# Mutating a nanobody against acyl carrier protein

Target, acyl carrier protein: MIDRIRTLLSGHPMIPLDFSALSDDANLYDAGLTSFASVQMMLALEEEFDIEFPEAMLTRRTFASLANIADAVTQITRKAA

Starting nanobody binder, numbered sequentially along the chain: QVQLQESGGGLVQAGGSLRLSCAASGSISSISFMGWYRQAPGKQRELVAVISSEGTKYADSVKGRFTISRDNAKNTVYLQMDSLRPEDTAVYYCNAAIVGDEIYLYWGQGTQVTVSS

Computed backbone of the complex, before any changes:
């Protein structure tokens, strides 16, 4: 899951972070993730996994690391199955 | 609470121009950025353009043809679409984001743009 997310985000033209250089638990905001890029990241994940993030997950914490993102996407995709 | 009202869509011949408008009301002082997305039938929604205090960004597919701008006195964002092509046919959605500890996204109802050959 995390590797797929890392690959997706590394290719995104509107998200200017080097995800290949970041650990799974690295804080993305500390690494330079902007408010705009966090929204673009959220929308890219919804598109790739064909999901919609619930309102309860729309927080800075959810998008703070690759591990947090993978956990959120996994929870959503399990419920859709 | 932000309300967005799009206008300016319609039918136009290829090579023509349209200007879309998006008027914002409500808690507008908290908006971090505004932009335009589009979705054609059977395709994924894609970013077209975004404007913030830091500047503008465009999708590669529209660079040089589309221009996003803002009239702060009217709290209105515009999308000037020039040199329109049939592949620009889509529903265009205005978007506003408030980003703090929580993320709030607001969408307009969409305006249809149809480009005929």
């Amino acid at each position: 899951m995390i590797d797929r997310i890392r690959t997706l985000l590394s290719g995104h033209p509107m998200i200017p972070l080097d995800f290949s250089a970041l650990s799974d638990d690295a804080n993305l905001y500390d690494a330079g993730l902007t408010s705009f890029a966090s929204v673009q990241m959220m929308l890219a994940l919804e598109e790739e996994f064909d999901i919609e993030f619930p309102e309860a997950m729309l927080t800075r914490r959810t998008f703070a690391s690759l591990a947090n993102i993978a956990d959120a996407v996994t929870q959503i995709t399990r419920k859709a199955a | 609470q932000v309300q967005l009202q799009e206008s300016g869509g319609g039918l136009v011949q290829a090579g023509g121009s349209l200007r879309l408008s998006c008027a914002a009301s409500g808690s507008i002082s908290s908006i971090s950025f505004m932009g335009w997305y589009r979705q054609a039938p059977g395709k994924q929604r894609e970013l077209v353009a975004v404007i913030s205090s830091e500047g503008t960004k465009y999708a590669d597919s529209v660079k040089g043809r589309f221009t996003i701008s803002r009239d702060n006195a009217k709290n209105t964002v515009y999308l000037q679409m020039d040199s329109l092509r049939p592949e620009d046919t889509a529903v265009y959605y205005c978007n506003a984001a408030i980003v703090g500890d929580e993320i709030y996204l607001y969408w307009g109802q969409g305006t249809q743009v149809t480009v005929s050959s």

All structures and binding effects here were predicted rather than measured, and could be mistaken.

## 1. p.Val99Tyr

Val99, in the binder's CDR3 loop, rested against target Ser35. With p.Val99Tyr, predicted affinity improved over the starting sequence, and this mutant became the working design.

Tyr99 lay against target Tyr29, Ser35, Ser38 and Val39, hydrogen-bonding to Tyr29 and Ser38. Binder Phe33 also gained contact with target Ser35, and binder Ile103 with target Thr59. The larger, hydroxyl-tipped ring probably reached a partly polar surface that valine could not.

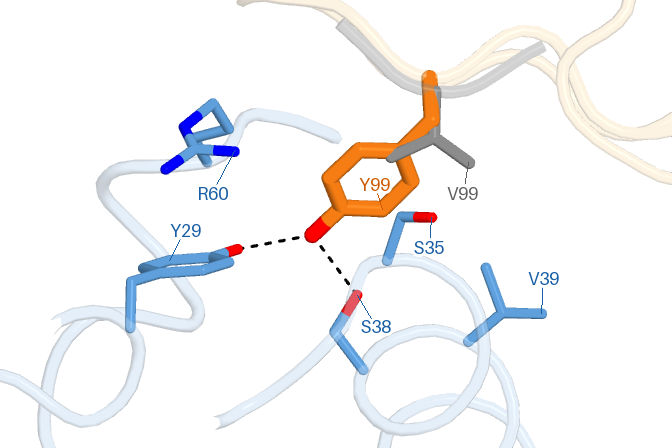
The p.Val99Tyr site, with the old side chain gray, the new one orange, and target Tyr29, Ser35, Ser38, Val39 and Arg60 blue. Here and below, any dashes link polar atoms that lie close in one sampled model; the text counts only contacts that most of the models share.

## 2. p.Val50His and p.Ser52Asp

In the binder's CDR2, Val50 touched target Phe36, while Ser52 had no steady partner. The pair's computed effect was favorable for binding, and both mutations were carried forward.

His50 still met target Phe36, and Asp52 remained unengaged. A histidine ring may suit an aromatic neighbor, but the unchanged contacts did not explain the gain or show which mutation supplied it.

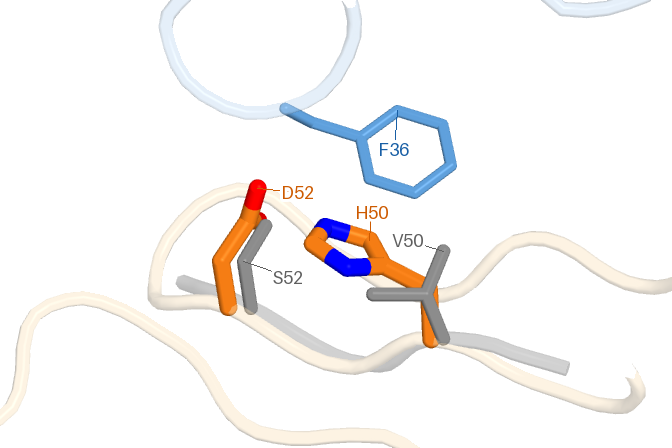
The mutations p.Val50His and p.Ser52Asp, shown with target Phe36.

## 3. p.Tyr99Thr and p.Asp101Thr

Binder Tyr99 by now touched target Arg60 as well as its earlier partners, and CDR3 Asp101 shared a backbone-to-backbone hydrogen bond with that arginine. Computed against the working design, the outcome was strongly negative for binding, and the mutant was dropped.

Thr101 kept the backbone bond, but Thr99 reached only target Ser35. Losing the tyrosine's contacts was a likely cause, although removing a negative charge near Arg60 may have added to the cost.

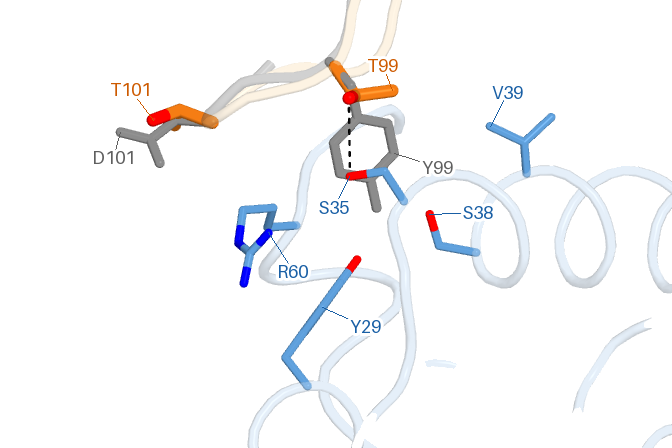
The mutations p.Tyr99Thr and p.Asp101Thr, with target Tyr29, Ser35, Ser38, Val39 and Arg60.

## 4. p.Tyr99Phe and p.Asp101Asn

This mutant removed the hydroxyl of binder Tyr99, the hydrogen-bond partner of target Tyr29 and Ser38, and neutralized binder Asp101 beside target Arg60. Affinity was expected to decrease, so neither mutation was kept.

Phe99 covered the same surface without the hydrogen bonds, and Asn101 retained the backbone bond. Ring packing was apparently not the whole story: the hydroxyl, the charge or both seemed to matter.

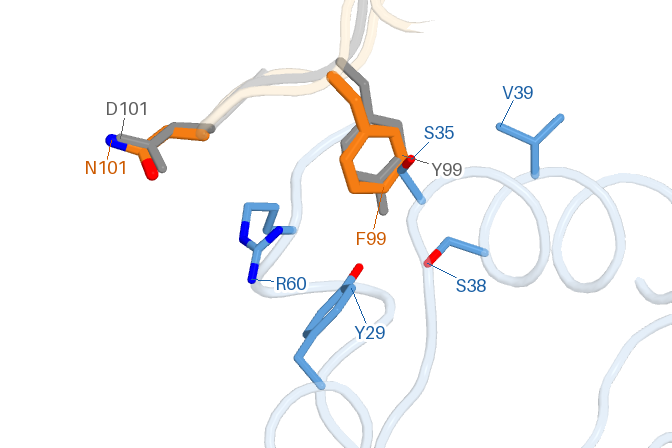
The mutations p.Tyr99Phe and p.Asp101Asn, with target Tyr29, Ser35, Ser38, Val39 and Arg60.

## 5. p.Ile28Thr and p.Tyr99Val

Binder Ile28, in CDR1, had no stable target contact, whereas Tyr99 spanned the patch around target Ser38. Predicted affinity diminished versus the working design, which stayed as it was.

Thr28 found no partner, and Val99 touched only target Ser35. Because this undid the first mutation, the shorter side chain at 99 was the likelier cause.

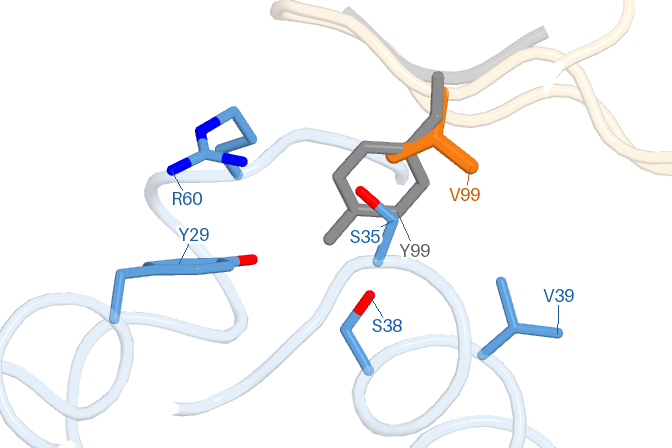
The p.Tyr99Val site, with target Tyr29, Ser35, Ser38, Val39 and Arg60.

## 6. p.Phe33Leu

Phe33, in the binder's CDR1, lay across Ser35, Phe36 and Val39 on a target helix. The modelled effect of leucine was highly unfavorable for binding, and the mutant was set aside.

Leu33 kept target Ser35 and Phe36 but missed Val39. Binder Tyr99 also stopped packing against target Tyr29, and binder Gln44 lost a hydrogen bond to target Glu47. In this sequence context, the smaller side chain seemed to disturb how the whole nanobody sat.

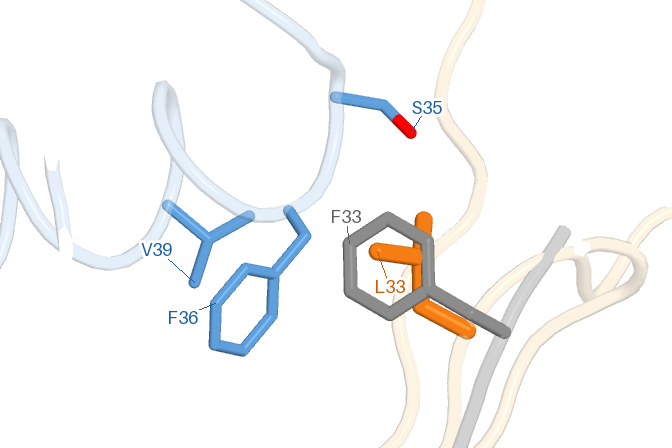
The p.Phe33Leu site, with target Ser35, Phe36 and Val39.

## 7. p.Ala59Pro and p.Asp101Glu

Binder Ala59, in CDR2, only grazed target Met14, and binder Asp101 held the backbone of target Arg60. Against the working design, the computed outcome was positive for binding, and both mutations were adopted.

Pro59 settled against target Met14, while Glu101 kept the backbone bond and also leaned on Arg60. Proline's nonpolar ring plausibly suited methionine, and the longer acid could reach further along the arginine. Their contributions were not separated.

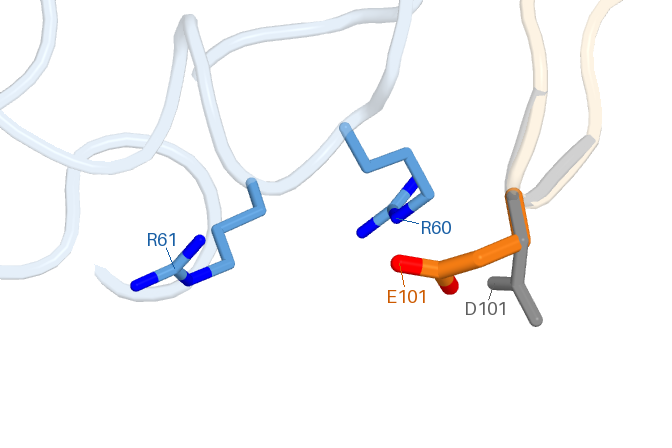
The p.Asp101Glu site, with target Arg60 and Arg61.

## 8. p.Phe33Arg and p.Tyr58Pro

Binder Phe33 covered target Ser35, Phe36 and Val39, while CDR2 Tyr58 brushed target Met14. With these mutations, affinity was expected to fall sharply, and the working design stood.

The mutant could not be placed reliably on the target, so no contacts could be interpreted. A charge facing a largely hydrophobic patch, or a proline distorting the binder's backbone, could each have been responsible.

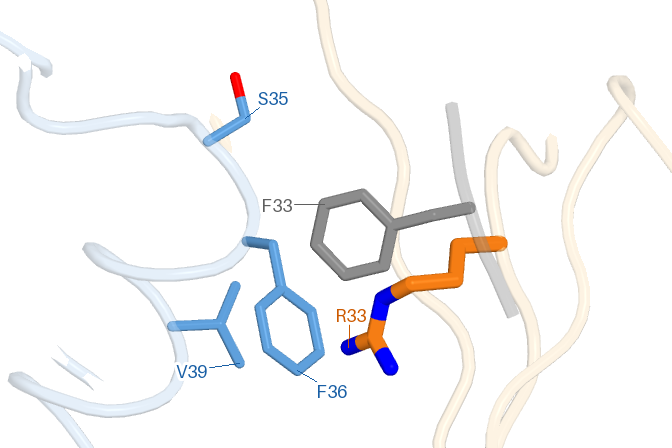
The p.Phe33Arg site, with target Ser35, Phe36 and Val39.

## 9. p.Ser30Gly, p.Ser32Asn, p.Phe33Leu and p.Glu102Lys

In the binder's CDR1, Ser30 and Ser32 lacked steady contacts, and Phe33 met target Ser35, Phe36 and Val39. CDR3 Glu102 skimmed target Leu58 and Thr59. Predicted affinity improved, and all four mutations entered the working design.

Lys102 hydrogen-bonded to the backbone of target Glu55. Gly30 and Asn32 stayed unengaged, Leu33 touched only target Ser35, and binder Glu101 lost its packing against target Arg60. Since p.Phe33Leu alone had fared badly, its new context evidently mattered. Lysine may have suited this acidic target, or the neighboring mutations may have reshaped CDR1 around leucine.

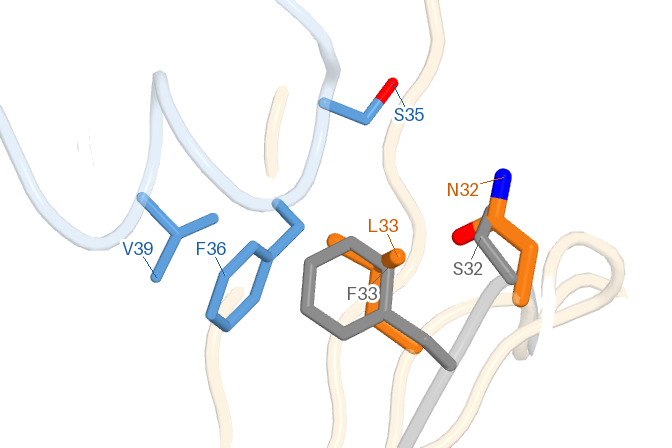
The mutations p.Phe33Leu and p.Ser32Asn, with target Ser35, Phe36 and Val39.

## 10. p.His50Tyr and p.Ile103Gln

Binder His50 touched target Phe36. CDR3 Ile103 nestled against target Leu58, Thr59 and Phe63, with a backbone hydrogen bond to Leu58. The predicted effect was very unfavorable for binding, and the pair was discarded.

No trustworthy arrangement of the complex emerged. Polar glutamine may have fitted the hydrophobic site poorly, or tyrosine may have crowded target Phe36.

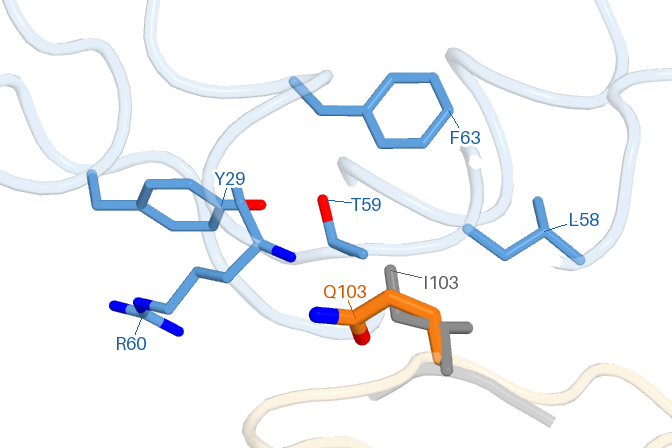
The p.Ile103Gln site, with target Tyr29, Leu58, Thr59, Arg60 and Phe63.

## 11. p.Lys102Gln

Binder Lys102 bonded to the backbone of target Glu55. Computed against the working design, the outcome was roughly flat for binding, and lysine stayed.

Gln102 hydrogen-bonded to the backbones of target Glu55 and Leu58. A positive charge therefore seemed dispensable when a neutral hydrogen-bond donor took its place.

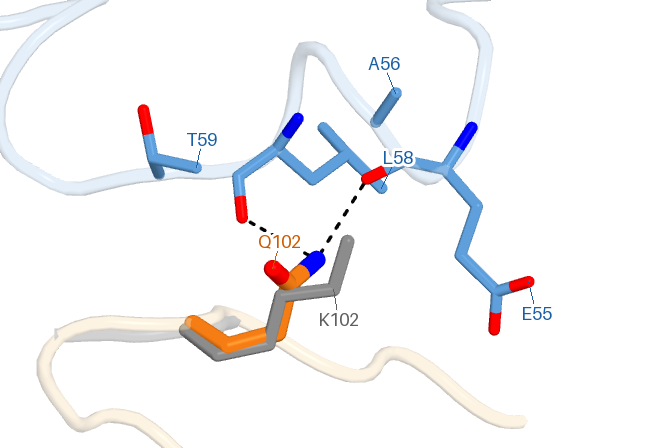
The p.Lys102Gln site, with target Glu55, Ala56, Leu58 and Thr59.

## 12. p.Leu33Phe and p.Glu101Arg

Binder Leu33 touched target Ser35, and binder Glu101 now formed a salt bridge with target Arg60 alongside its backbone bond. Affinity was expected to drop steeply with this pair, which was not retained.

Phe33 regained target Phe36 and Val39, and binder Tyr99 touched target Arg60, but binder Gln44 lost its bond to target Glu47. Arg101 kept only the backbone bond. Replacing a salt bridge with like charges probably hurt, though phenylalanine's share was unknown.

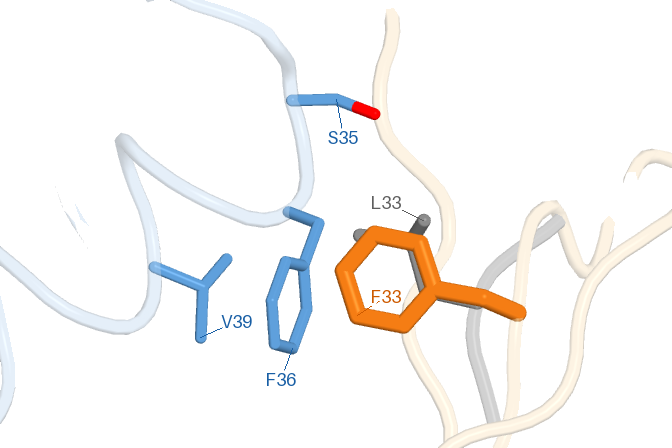
The p.Leu33Phe site, with target Ser35, Phe36 and Val39.

## 13. p.Leu33Tyr and p.Ile103Leu

Binder Leu33 met target Ser35, and binder Ile103 sat against target Leu58, Thr59 and Phe63. Predicted affinity diminished greatly, leaving the working design unchanged.

Tyr33 shifted onto target Phe36 and Val39. Leu103 held on to target Leu58 but traded Thr59 and Phe63 for Val39. Binder Lys102 exchanged its bond to target Glu55 for contact with Thr59, and binder Pro59 left target Met14. Isoleucine's shape may have been needed to seat CDR3, but the ring at 33 could also have caused these shifts.

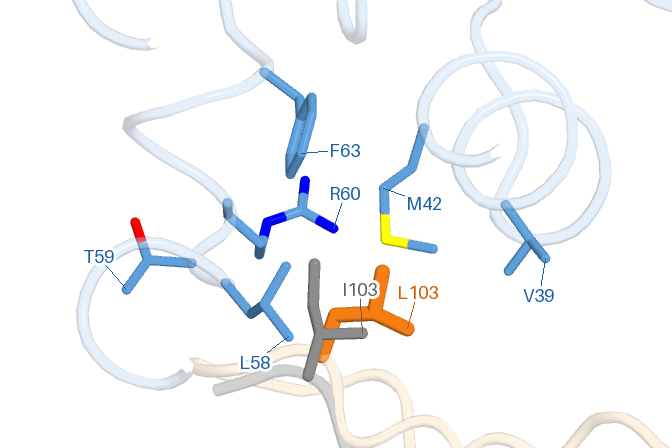
The p.Ile103Leu site, with target Val39, Met42, Leu58, Thr59, Arg60 and Phe63.

## 14. p.Leu33Ile

Binder Leu33, resting on target Ser35, was exchanged for its isomer. The modelled effect was strongly unfavorable for binding, so leucine remained.

Ile33 scarcely reached target Ser35 and Val39. Binder Ile103 gained target Met42, but binder Tyr99 lost its hold on target Tyr29, and binder Pro59 lost target Met14. Branching closer to the backbone probably altered the fit well beyond position 33.

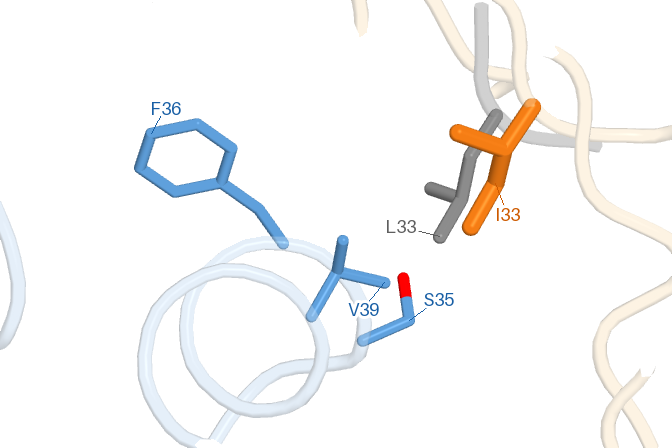
The p.Leu33Ile site, with target Ser35, Phe36 and Val39.

## 15. p.Tyr58Val and p.Glu101His

Binder Tyr58 lightly touched target Met14, while binder Glu101 was salt-bridged to target Arg60. Relative to the working design, the computed outcome was negative for binding, and neither mutation was adopted.

Val58 still only brushed Met14, and binder Ile103 picked up target Met42. His101 preserved the backbone bond but not the salt bridge, again suggesting that an acid was useful here.

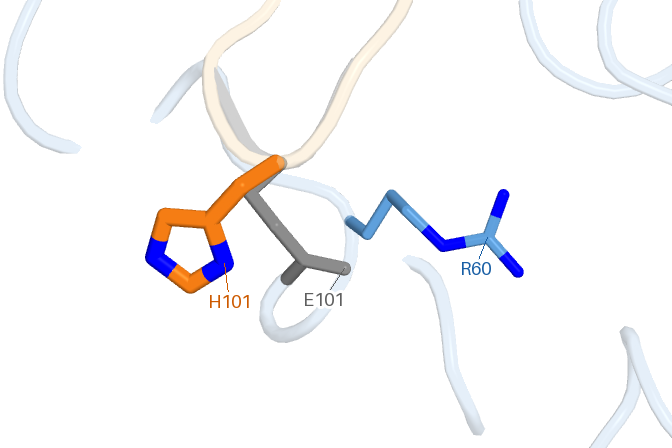
The p.Glu101His site, with target Arg60.

## 16. p.His50Met and p.Lys102Tyr

Binder His50 lay against target Phe36, and binder Lys102 bonded to the backbone of target Glu55. Affinity was expected to decrease greatly, and the mutant was dropped.

Met50 kept target Phe36, while Tyr102 rested on target Thr59 without the hydrogen bond. Binder Lys57 replaced Pro59 against target Met14, and binder Leu33 gained target Phe36. The lost bond or the lost histidine ring may have outweighed the new contacts.

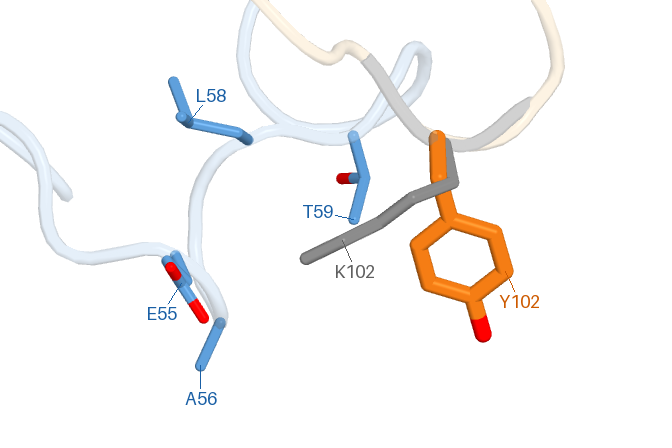
The p.Lys102Tyr site, with target Glu55, Ala56, Leu58 and Thr59.

## The final design and the target's preferences

The best design was mutant 9, predicted to bind far better than the start. It carried p.Ser30Gly, p.Ser32Asn, p.Phe33Leu, p.Val50His, p.Ser52Asp, p.Ala59Pro, p.Val99Tyr, p.Asp101Glu and p.Glu102Lys, and its interface was modelled with confidence.

Final sequence: QVQLQESGGGLVQAGGSLRLSCAASGSISGINLMGWYRQAPGKQRELVAHIDSEGTKYPDSVKGRFTISRDNAKNTVYLQMDSLRPEDTAVYYCNAAIYGEKIYLYWGQGTQVTVSS

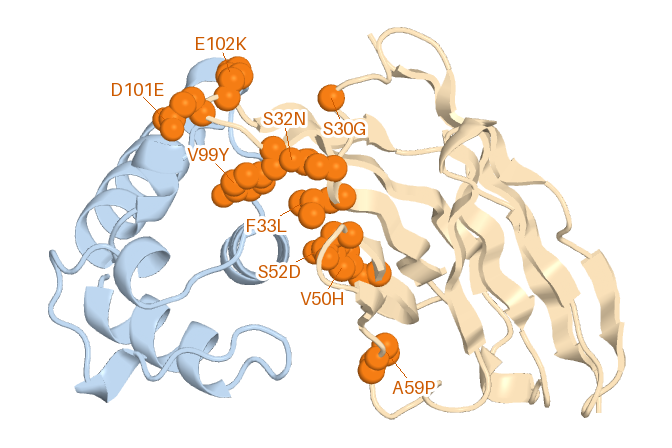
The whole final complex, with the target pale blue, the binder pale orange and side chains that differ from the start as orange spheres.

In the binder's CDR3, the predictions favored tyrosine at 99 for packing and hydrogen bonding with target Tyr29 and Ser38, the only gain traced to a single mutation. They also favored glutamate at 101 facing target Arg60, lysine or glutamine at 102 for the backbone of target Glu55, and hydrophobic isoleucine at 103 against target Leu58 and Phe63. Backbone hydrogen bonds from 101 and 103 anchored this loop.

Elsewhere, the favored design placed histidine at 50 against target Phe36 and proline at 59 against target Met14. Unmutated binder residues Tyr37, Gln44, Leu47, Lys57, Leu105 and Trp107 completed the interface, mainly along the target's helical surface from Phe36 to Glu47. Binder position 33 depended on context: phenylalanine beat leucine early, while leucine beat isoleucine in the final background.

The predictions disfavored mutants that shortened Tyr99 or removed its hydroxyl, lost the acid at 101, replaced Ile103, or put tyrosine or methionine at 50, tyrosine at 102, arginine at 33 or proline at 58. These changes all came in pairs, so each individual warning remained an inference.